The target is a DUF427 domain-containing protein from Alphaproteobacteria.

Target sequence: MPMSILKIYPAQGTWVVRAGGSVIGESTRALELVQRDWPFVIYFPREDIAGAVLDPSPRKLECDDRGTGEFFHVSSPEGLIENAAYSITAPHDGAEQLKDYLAFDAGKVTVERV

Starting minibinder sequence: SLKFLRKGRKIARRAMKKFKKAGLKAEEFEDFKEKAVEEAKEEIEKLRETDGASDDDLEAAFKQFITTMLQFFNFWLLEN

The two are predicted to dock like this:
């Protein structure tokens, strides 16, 4: 699998993560990952996400272009949302800025600029 | 307005739920996307009548639909 070139920028503005309508994180220091042919991904500093709603998953992240890490379940008022987030704990050289940031599944939770 | 972005996201999430329920493989996503796009265009066009959407509103909803659908698929690939 060919590695993609990753471009990482400060994500402009304030970004929030909502699970079931509840804000579980808000950041003015998010990062935006840009890849050719793919939409952007917003990465949140871990301290800007409510740690109490993140439950470690046994699922490991193994990504050729970003590195390795772990998935998390996200607790919401409507129940547990399985594997809805991941962090990169051992990034590849091109992804070092993303170390320990959290990315979220847009199909399971809402990530939006406010 | 944020209203139409939210509608685009809702349509995308519904489409991707169908993708997952159908048990499709990664290589089947492009054909699925093509069908989902045509269905989304029809649904989004109706917002002109139901919500008074302007051309700009429809474009925003459709772009958000595409963005959300691809973001979901990208994440889905990491999970699968």
């Amino acid at each position: 699998m060919p590695m993609s070139i990753l471009k990482i920028y400060p994500a402009q503005g304030t970004w929030v993560v909502r699970a079931g309508g509840s804000v579980i994180g808000e950041s003015t220091r998010a990062l935006e990952l840009v890849q050719r042919d793919w939409p952007f991904v917003i990465y949140f500093p871990r301290e800007d996400i409510a740690g109490a709603v993140l439950d470690p998953s046994p699922r490991k992240l193994e990504c050729d272009d970003r590195g390795t890490g772990e998935f998390f379940h996200v607790s919401s008022p409507e129940g547990l949302i399985e594997n809805a987030a991941y962090s990169i704990t051992a990034p590849h050289d091109g992804a070092e800025q993303l170390k320990d940031y959290l990315a979220f599944d847009a199909g399971k939770v809402t990530v939006e600029r406010v | 307005s944020l209203k139409f972005l939210r509608k685009g996201r809702k349509i995308a999430r519904r489409a991707m739920k169908k993708f997952k329920k159908a048990g499709l493989k990664a290589e089947e996503f492009e054909d699925f996307k093509e069908k989902a796009v045509e269905e989304a265009k029809e649904e989004i066009e109706k917002l002109r009548e139901t919500d008074g959407a302007s051309d700009d509103d429809l474009e925003a909803a459709f772009k958000q639909f595409i963005t959300t659908m691809l973001q979901f698929f990208n994440f889905w690939l990491l999970e699968n």

All structures and effects on binding described here are computed estimates, untested by experiment.

What does Q71L do in the binder's third helix? The starting design has no reliably modeled placement on the target, so the glutamine's contacts are unknown.

Result: The variant ranks lower. It also lacks a reliable placement, leaving no contacts to explain why.

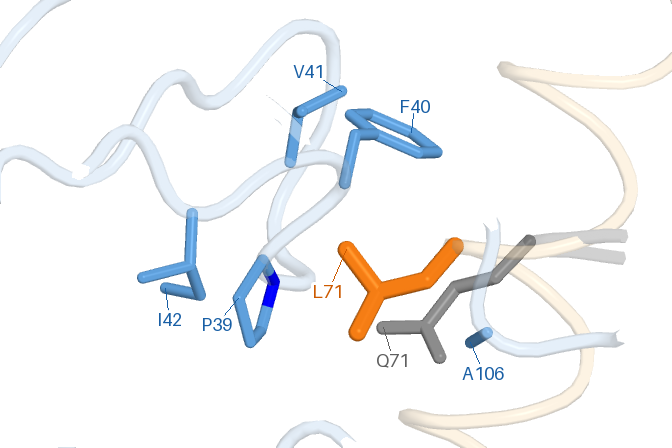
Q71L near target P39, F40 and A106, with the old side chain gray, the new one orange and target residues blue. Here and below, any dashes link polar atoms that lie close in one sampled model; some don't hold up in repeat predictions, and the text doesn't count them.

What about R13E, which reverses a charge with no known partners in helix 1?

Result: This substitution is predicted to be deleterious. The binding mode stays uncertain, as does the cause.

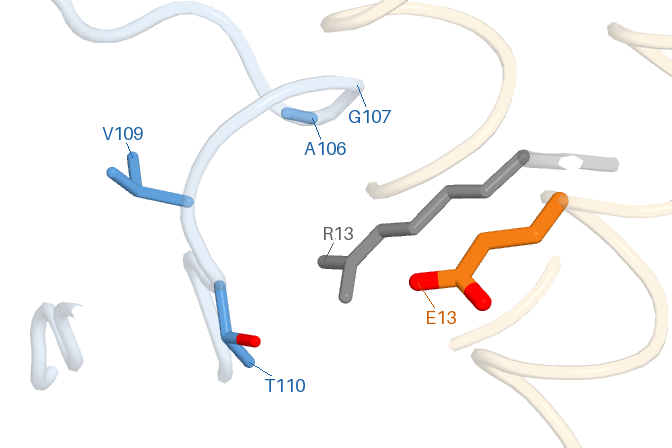
R13E near target A106, V109 and T110.

How does F75H fare, replacing a helix 3 phenylalanine of unknown contacts with a smaller, polar ring?

Result: It comes out behind in the prediction, again without a dependable structure to interpret.

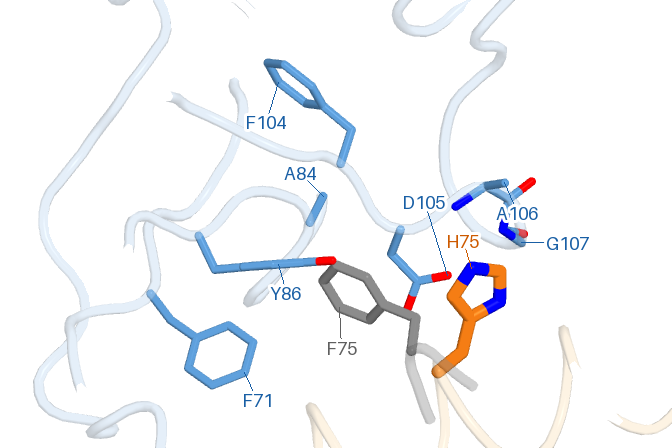
F75H near target F71, Y86 and F104.

What if L70F makes a helix 3 leucine, its contacts likewise unknown, aromatic?

Result: Predicted affinity rises sharply, and this becomes the parent sequence for subsequent steps. The binder now has a defined placement, with F70 against target loop residues P39 and F40. Aromatic rings pack well on proline and phenylalanine, which may anchor the helix.

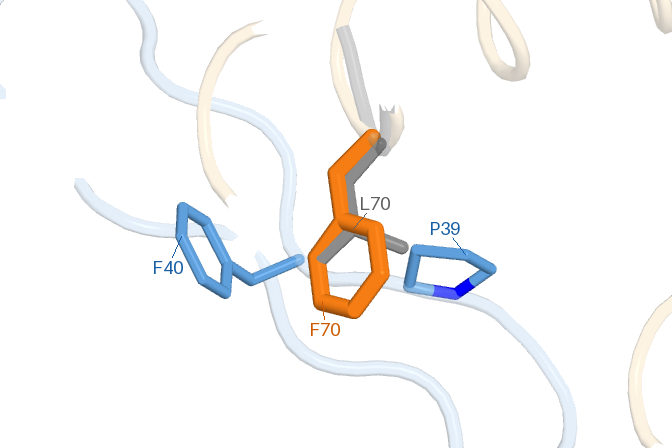
L70F beside target P39 and F40, with the old binder superimposed on the new pose.

Binder E79, at the end of helix 3, forms a salt bridge with target R59. What follows from E79L?

Result: It ranks far worse. Leucine lies against target R59 and F71, and its backbone hydrogen-bonds to R59, but the binder shifts and its R13 loses two hydrogen bonds. The added packing apparently cannot repay the polar losses.

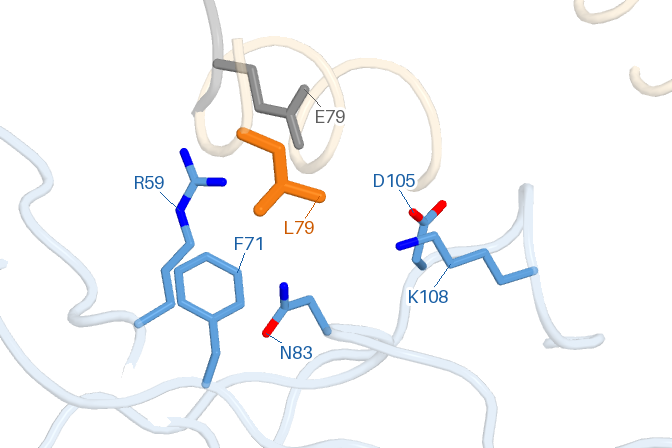
E79L near target R59, F71 and K108.

Binder R13 hydrogen-bonds to the backbone of target A106 and V109. What happens with R13Q?

Result: Predicted affinity falls steeply. Glutamine only grazes A106, and binder Q71 loses its bond to the target F40 backbone. In this pose, arginine's reach seems important.

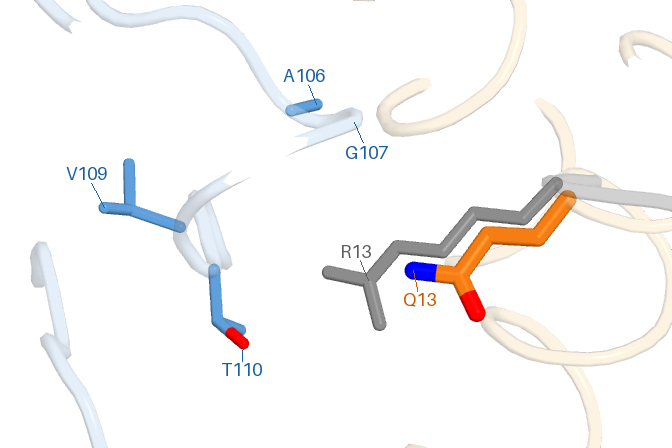
R13Q near target A106 and V109.

How do E27I, F29Y and E79G act together? In binder helix 2, E27 has no lasting contact and F29 touches target P39, while E79 pairs with target R59.

Result: The variant ranks far lower and loses its defined placement. Glycine removes the salt bridge and may fray the helix, but no single substitution can be blamed.

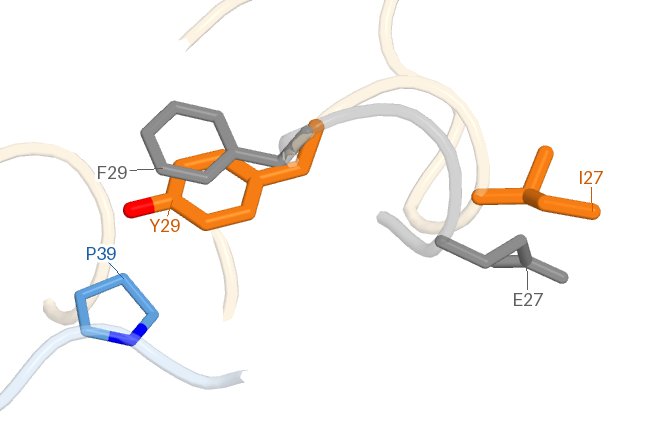
F29Y and E27I with target P39.

What about F70L, F72I and N74R in helix 3? F70 rests on target P39 and F40, and F72 on target G107. N74 touches target V41 and hydrogen-bonds to R66 and Y86.

Result: The combination is predicted to be beneficial and becomes the parent sequence. In a shifted pose, L70 keeps target P39, and I72 covers target A106 and G107. R74 lies along target W38 and V41 and hydrogen-bonds to Q35 and the P39 backbone. These contacts may outweigh its proximity to the positive target R66, though this step isolates no substitution.

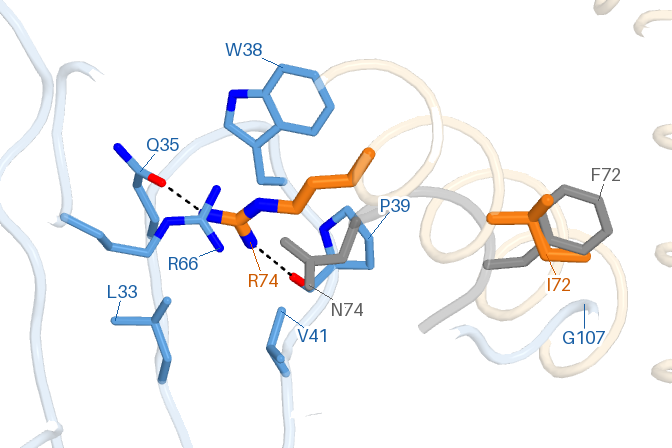
N74R and F72I with target Q35, W38, P39, R66 and G107.

Binder R13 now also contacts target G107 and hydrogen-bonds to T110. Binder L70 and Q71 touch target P39, with Q71 bonding to the F40 backbone. What do R13M, L70F and Q71R do?

Result: They come out far behind in the prediction. F70 and R71 both retain contact with target P39, and R71 keeps the backbone bond, but M13 only touches target G107. Its missing hydrogen bonds are one plausible cause.

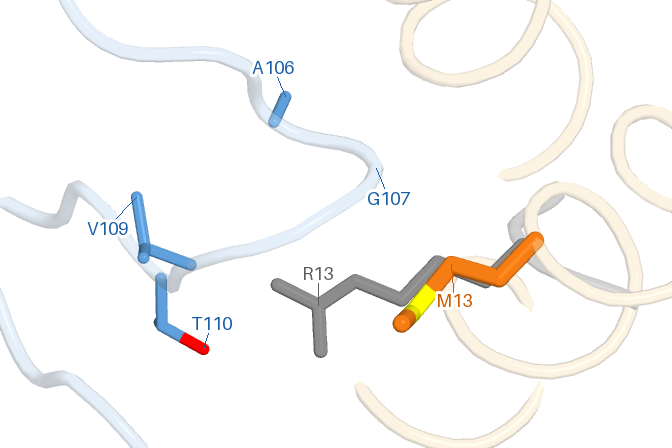
R13M near target A106, G107 and T110.

Binder F75 nestles among target F71, A84, A85, Y86, F104 and D105. How does F75K compare?

Result: Predicted affinity drops greatly, and no reliable placement remains. Burying a charge in this largely nonpolar pocket is probably costly, and the earlier histidine result also fits a preference for phenylalanine.

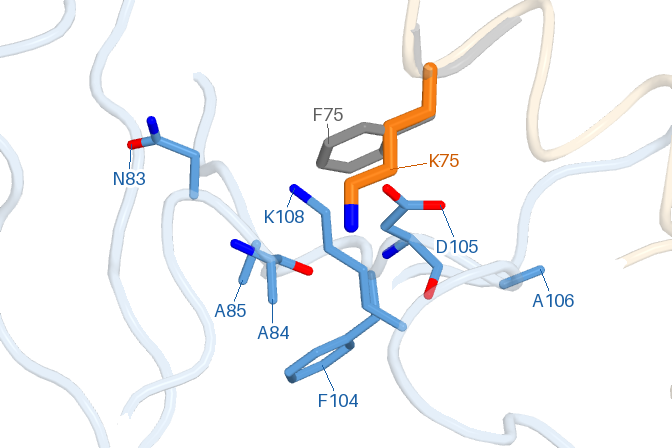
F75K superimposed on the parent pose, near target A84, F104 and D105.

What comes of R13E, I72N and F73S? Binder R13 and I72 meet the target loop around A106 and G107, while F73 leans on target W38.

Result: This set ranks far worse, with an uncertain binding mode. Glutamate cannot donate hydrogen bonds to backbone carbonyls, and two hydrophobic side chains are gone, so any of the three could contribute.

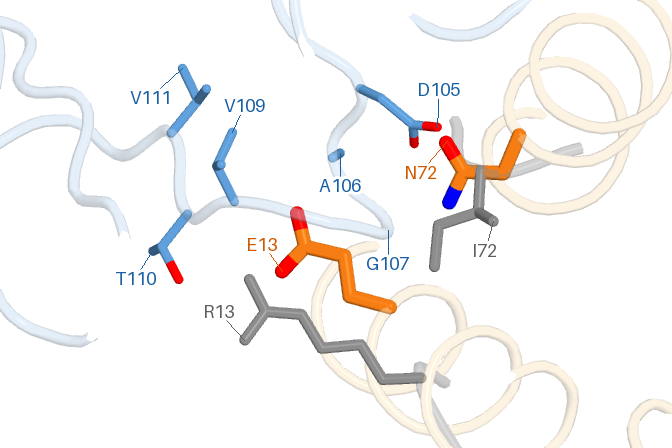
R13E and I72N near target A106, G107 and T110.

What does R13Q do in the current parent sequence, where arginine hydrogen-bonds to target A106, V109 and T110?

Result: Here it is predicted to be neutral. Glutamine keeps the A106 backbone bond, and binder R6 gains a salt bridge with target E112, although it also nears target R18. The retained bond and new pairing may explain why the same substitution is tolerated in this background. The parent keeps R13.

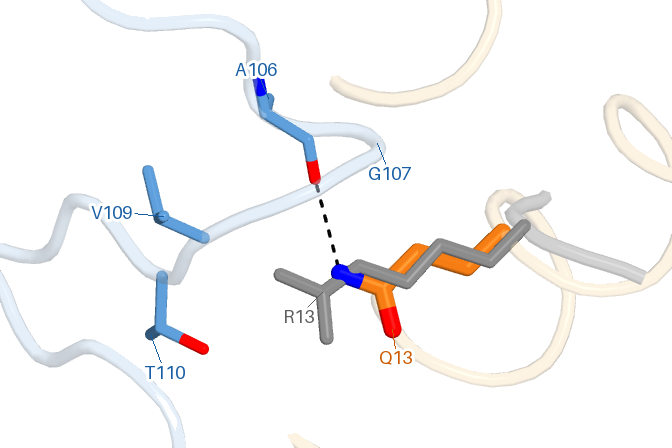
R13Q beside target A106, G107, V109 and T110.

How do T68E, R74L and L78F fare in helix 3? T68 skims target A106, R74 hydrogen-bonds to target Q35 and P39, and L78 sits against target L61, C63 and Y86.

Result: The variant ranks lower. E68 stays peripheral and F78 adds target R66 to its neighbors, while L74 retains only target W38. Losing arginine's bonds may matter, but the effects are not separated.

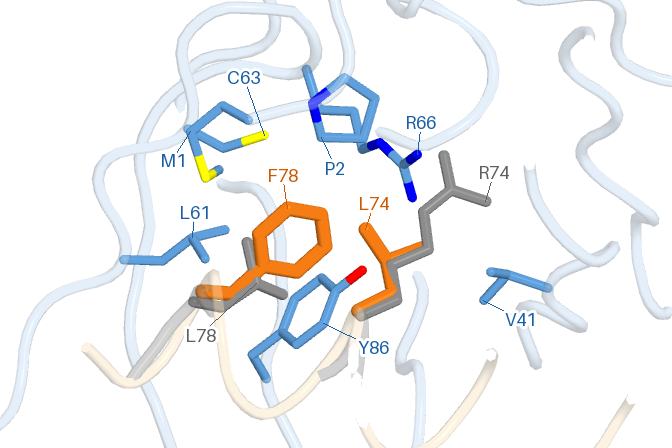
L78F and R74L with target V41, L61, C63, R66 and Y86.

Binder E79 now pairs with target K108, lies near the negative D105, touches F71 and bonds through its own backbone to R59. What does the charge reversal E79K bring?

Result: The ranking is about unchanged, and E79 stays. Lysine pairs with target D105 while keeping the R59 and F71 contacts, so one salt bridge seems to replace another.

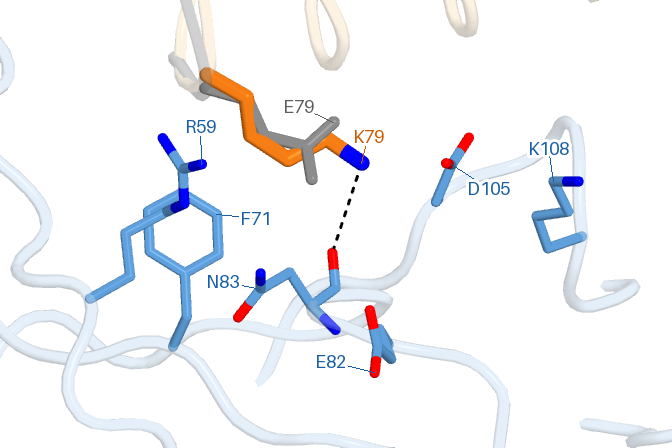
E79K near target R59, D105 and K108.

In helix 1, binder R9 touches target T110 and forms a salt bridge with E112. What is the effect of R9F?

Result: Predicted affinity falls. The ring finds no stable partner, suggesting that this target strand suits a flexible, positive side chain.

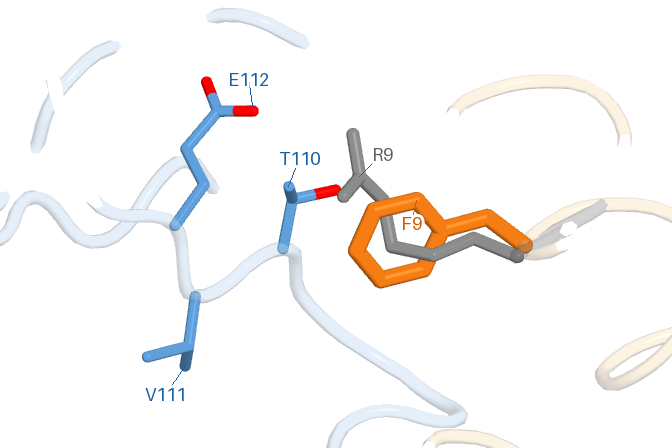
R9F near target T110 and E112.

What about R74V alone, where arginine hydrogen-bonds to target Q35 and P39 and lies along W38 and V41?

Result: It is predicted to be deleterious. Valine touches target W38 and P39 without the hydrogen bonds, and binder L77 loses contact with W38. Arginine's length and polar tip both appear useful.

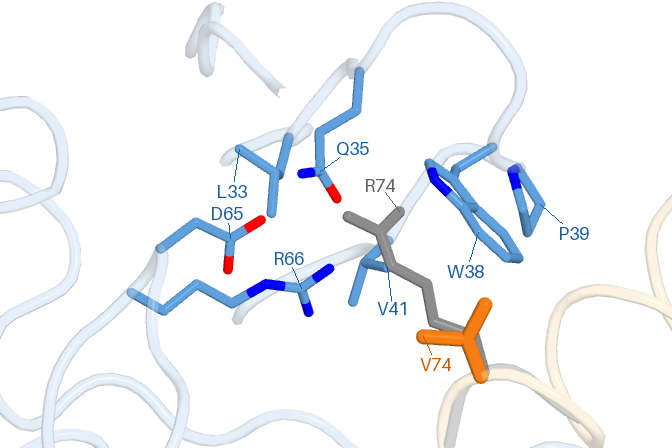
R74V near target Q35, W38, P39 and V41.

How do R13Q, K20H and R74D combine? R13 engages the target's A106 loop, K20 in helix 1 brushes target D105, and R74 bonds to target Q35 and P39 near R66.

Result: The variant ranks much lower. Q13 keeps just the target A106 bond, and H20 has no persistent contact. D74 pairs with target R66 and touches F40, but gives up arginine's hydrogen bonds. Since R13Q alone is neutral here and K20 is peripheral, R74D is the likeliest cause, though it is not tested alone.

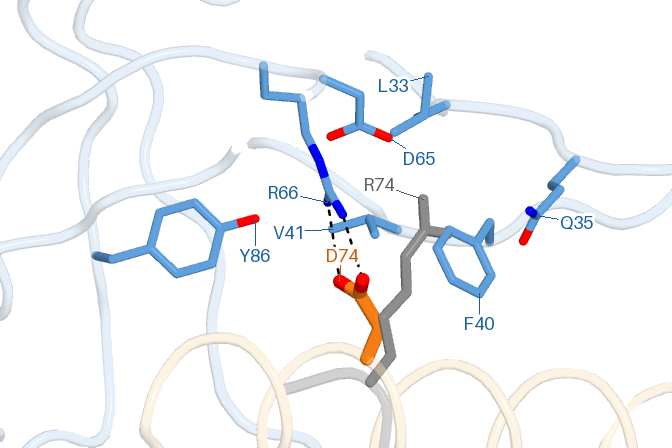
R74D near target Q35, F40 and R66.

Binder Q71 rests on target P39 and hydrogen-bonds to the F40 backbone. Where does Q71V rank?

Result: It comes out far behind in the prediction, with no dependable placement. Like leucine earlier, valine has no side-chain group for hydrogen bonding, and its branching may also strain the helix.

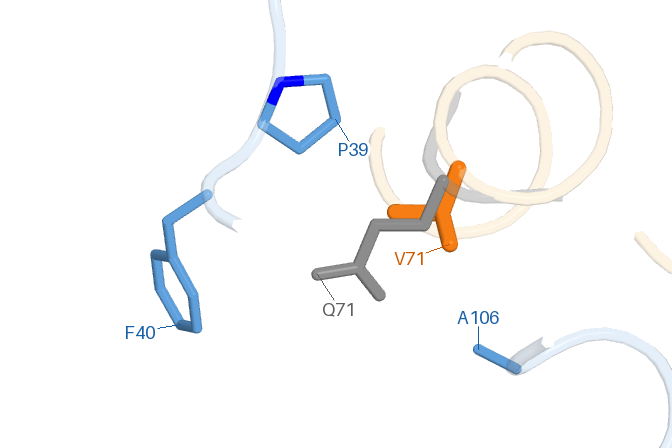
Q71V near target P39, F40 and A106.

The best design is the parent sequence formed by F70L, F72I and N74R. It ranks far higher than the start and has a confidently modeled interface. Because position 70 returns to leucine, it differs from the start only by F72I and N74R.

Best sequence: SLKFLRKGRKIARRAMKKFKKAGLKAEEFEDFKEKAVEEAKEEIEKLRETDGASDDDLEAAFKQFITTMLQIFRFWLLEN

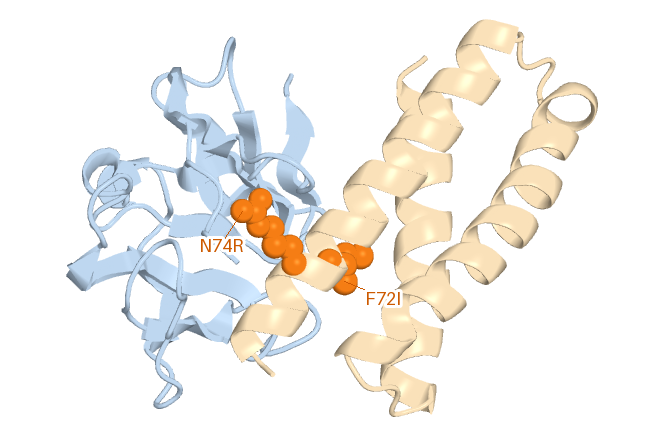
The final complex, with the target pale blue, the binder pale orange and the side chains from F72I and N74R as orange spheres.

Against this target, the predictions favor an interface carried by binder helix 3. They favor phenylalanine at 75 for the pocket around target Y86 and F104, flanked by hydrophobic side chains at 70, 72, 73, 77 and 78, although several of these are never tested alone. Along the target stretch from Q35 to V41, they favor hydrogen-bonding side chains: glutamine at binder position 71 and arginine at 74. Position 79 accepts either charge in the best design.

In helix 1, they favor arginine at 9 for target E112 and a hydrogen-bond donor at 13 for the target's A106 loop, with arginine more dependable than glutamine. They disfavor polar or charged residues at 75, an acid at 13, and nonpolar replacements at 9, 71, 74 or 79, even where those bring new packing.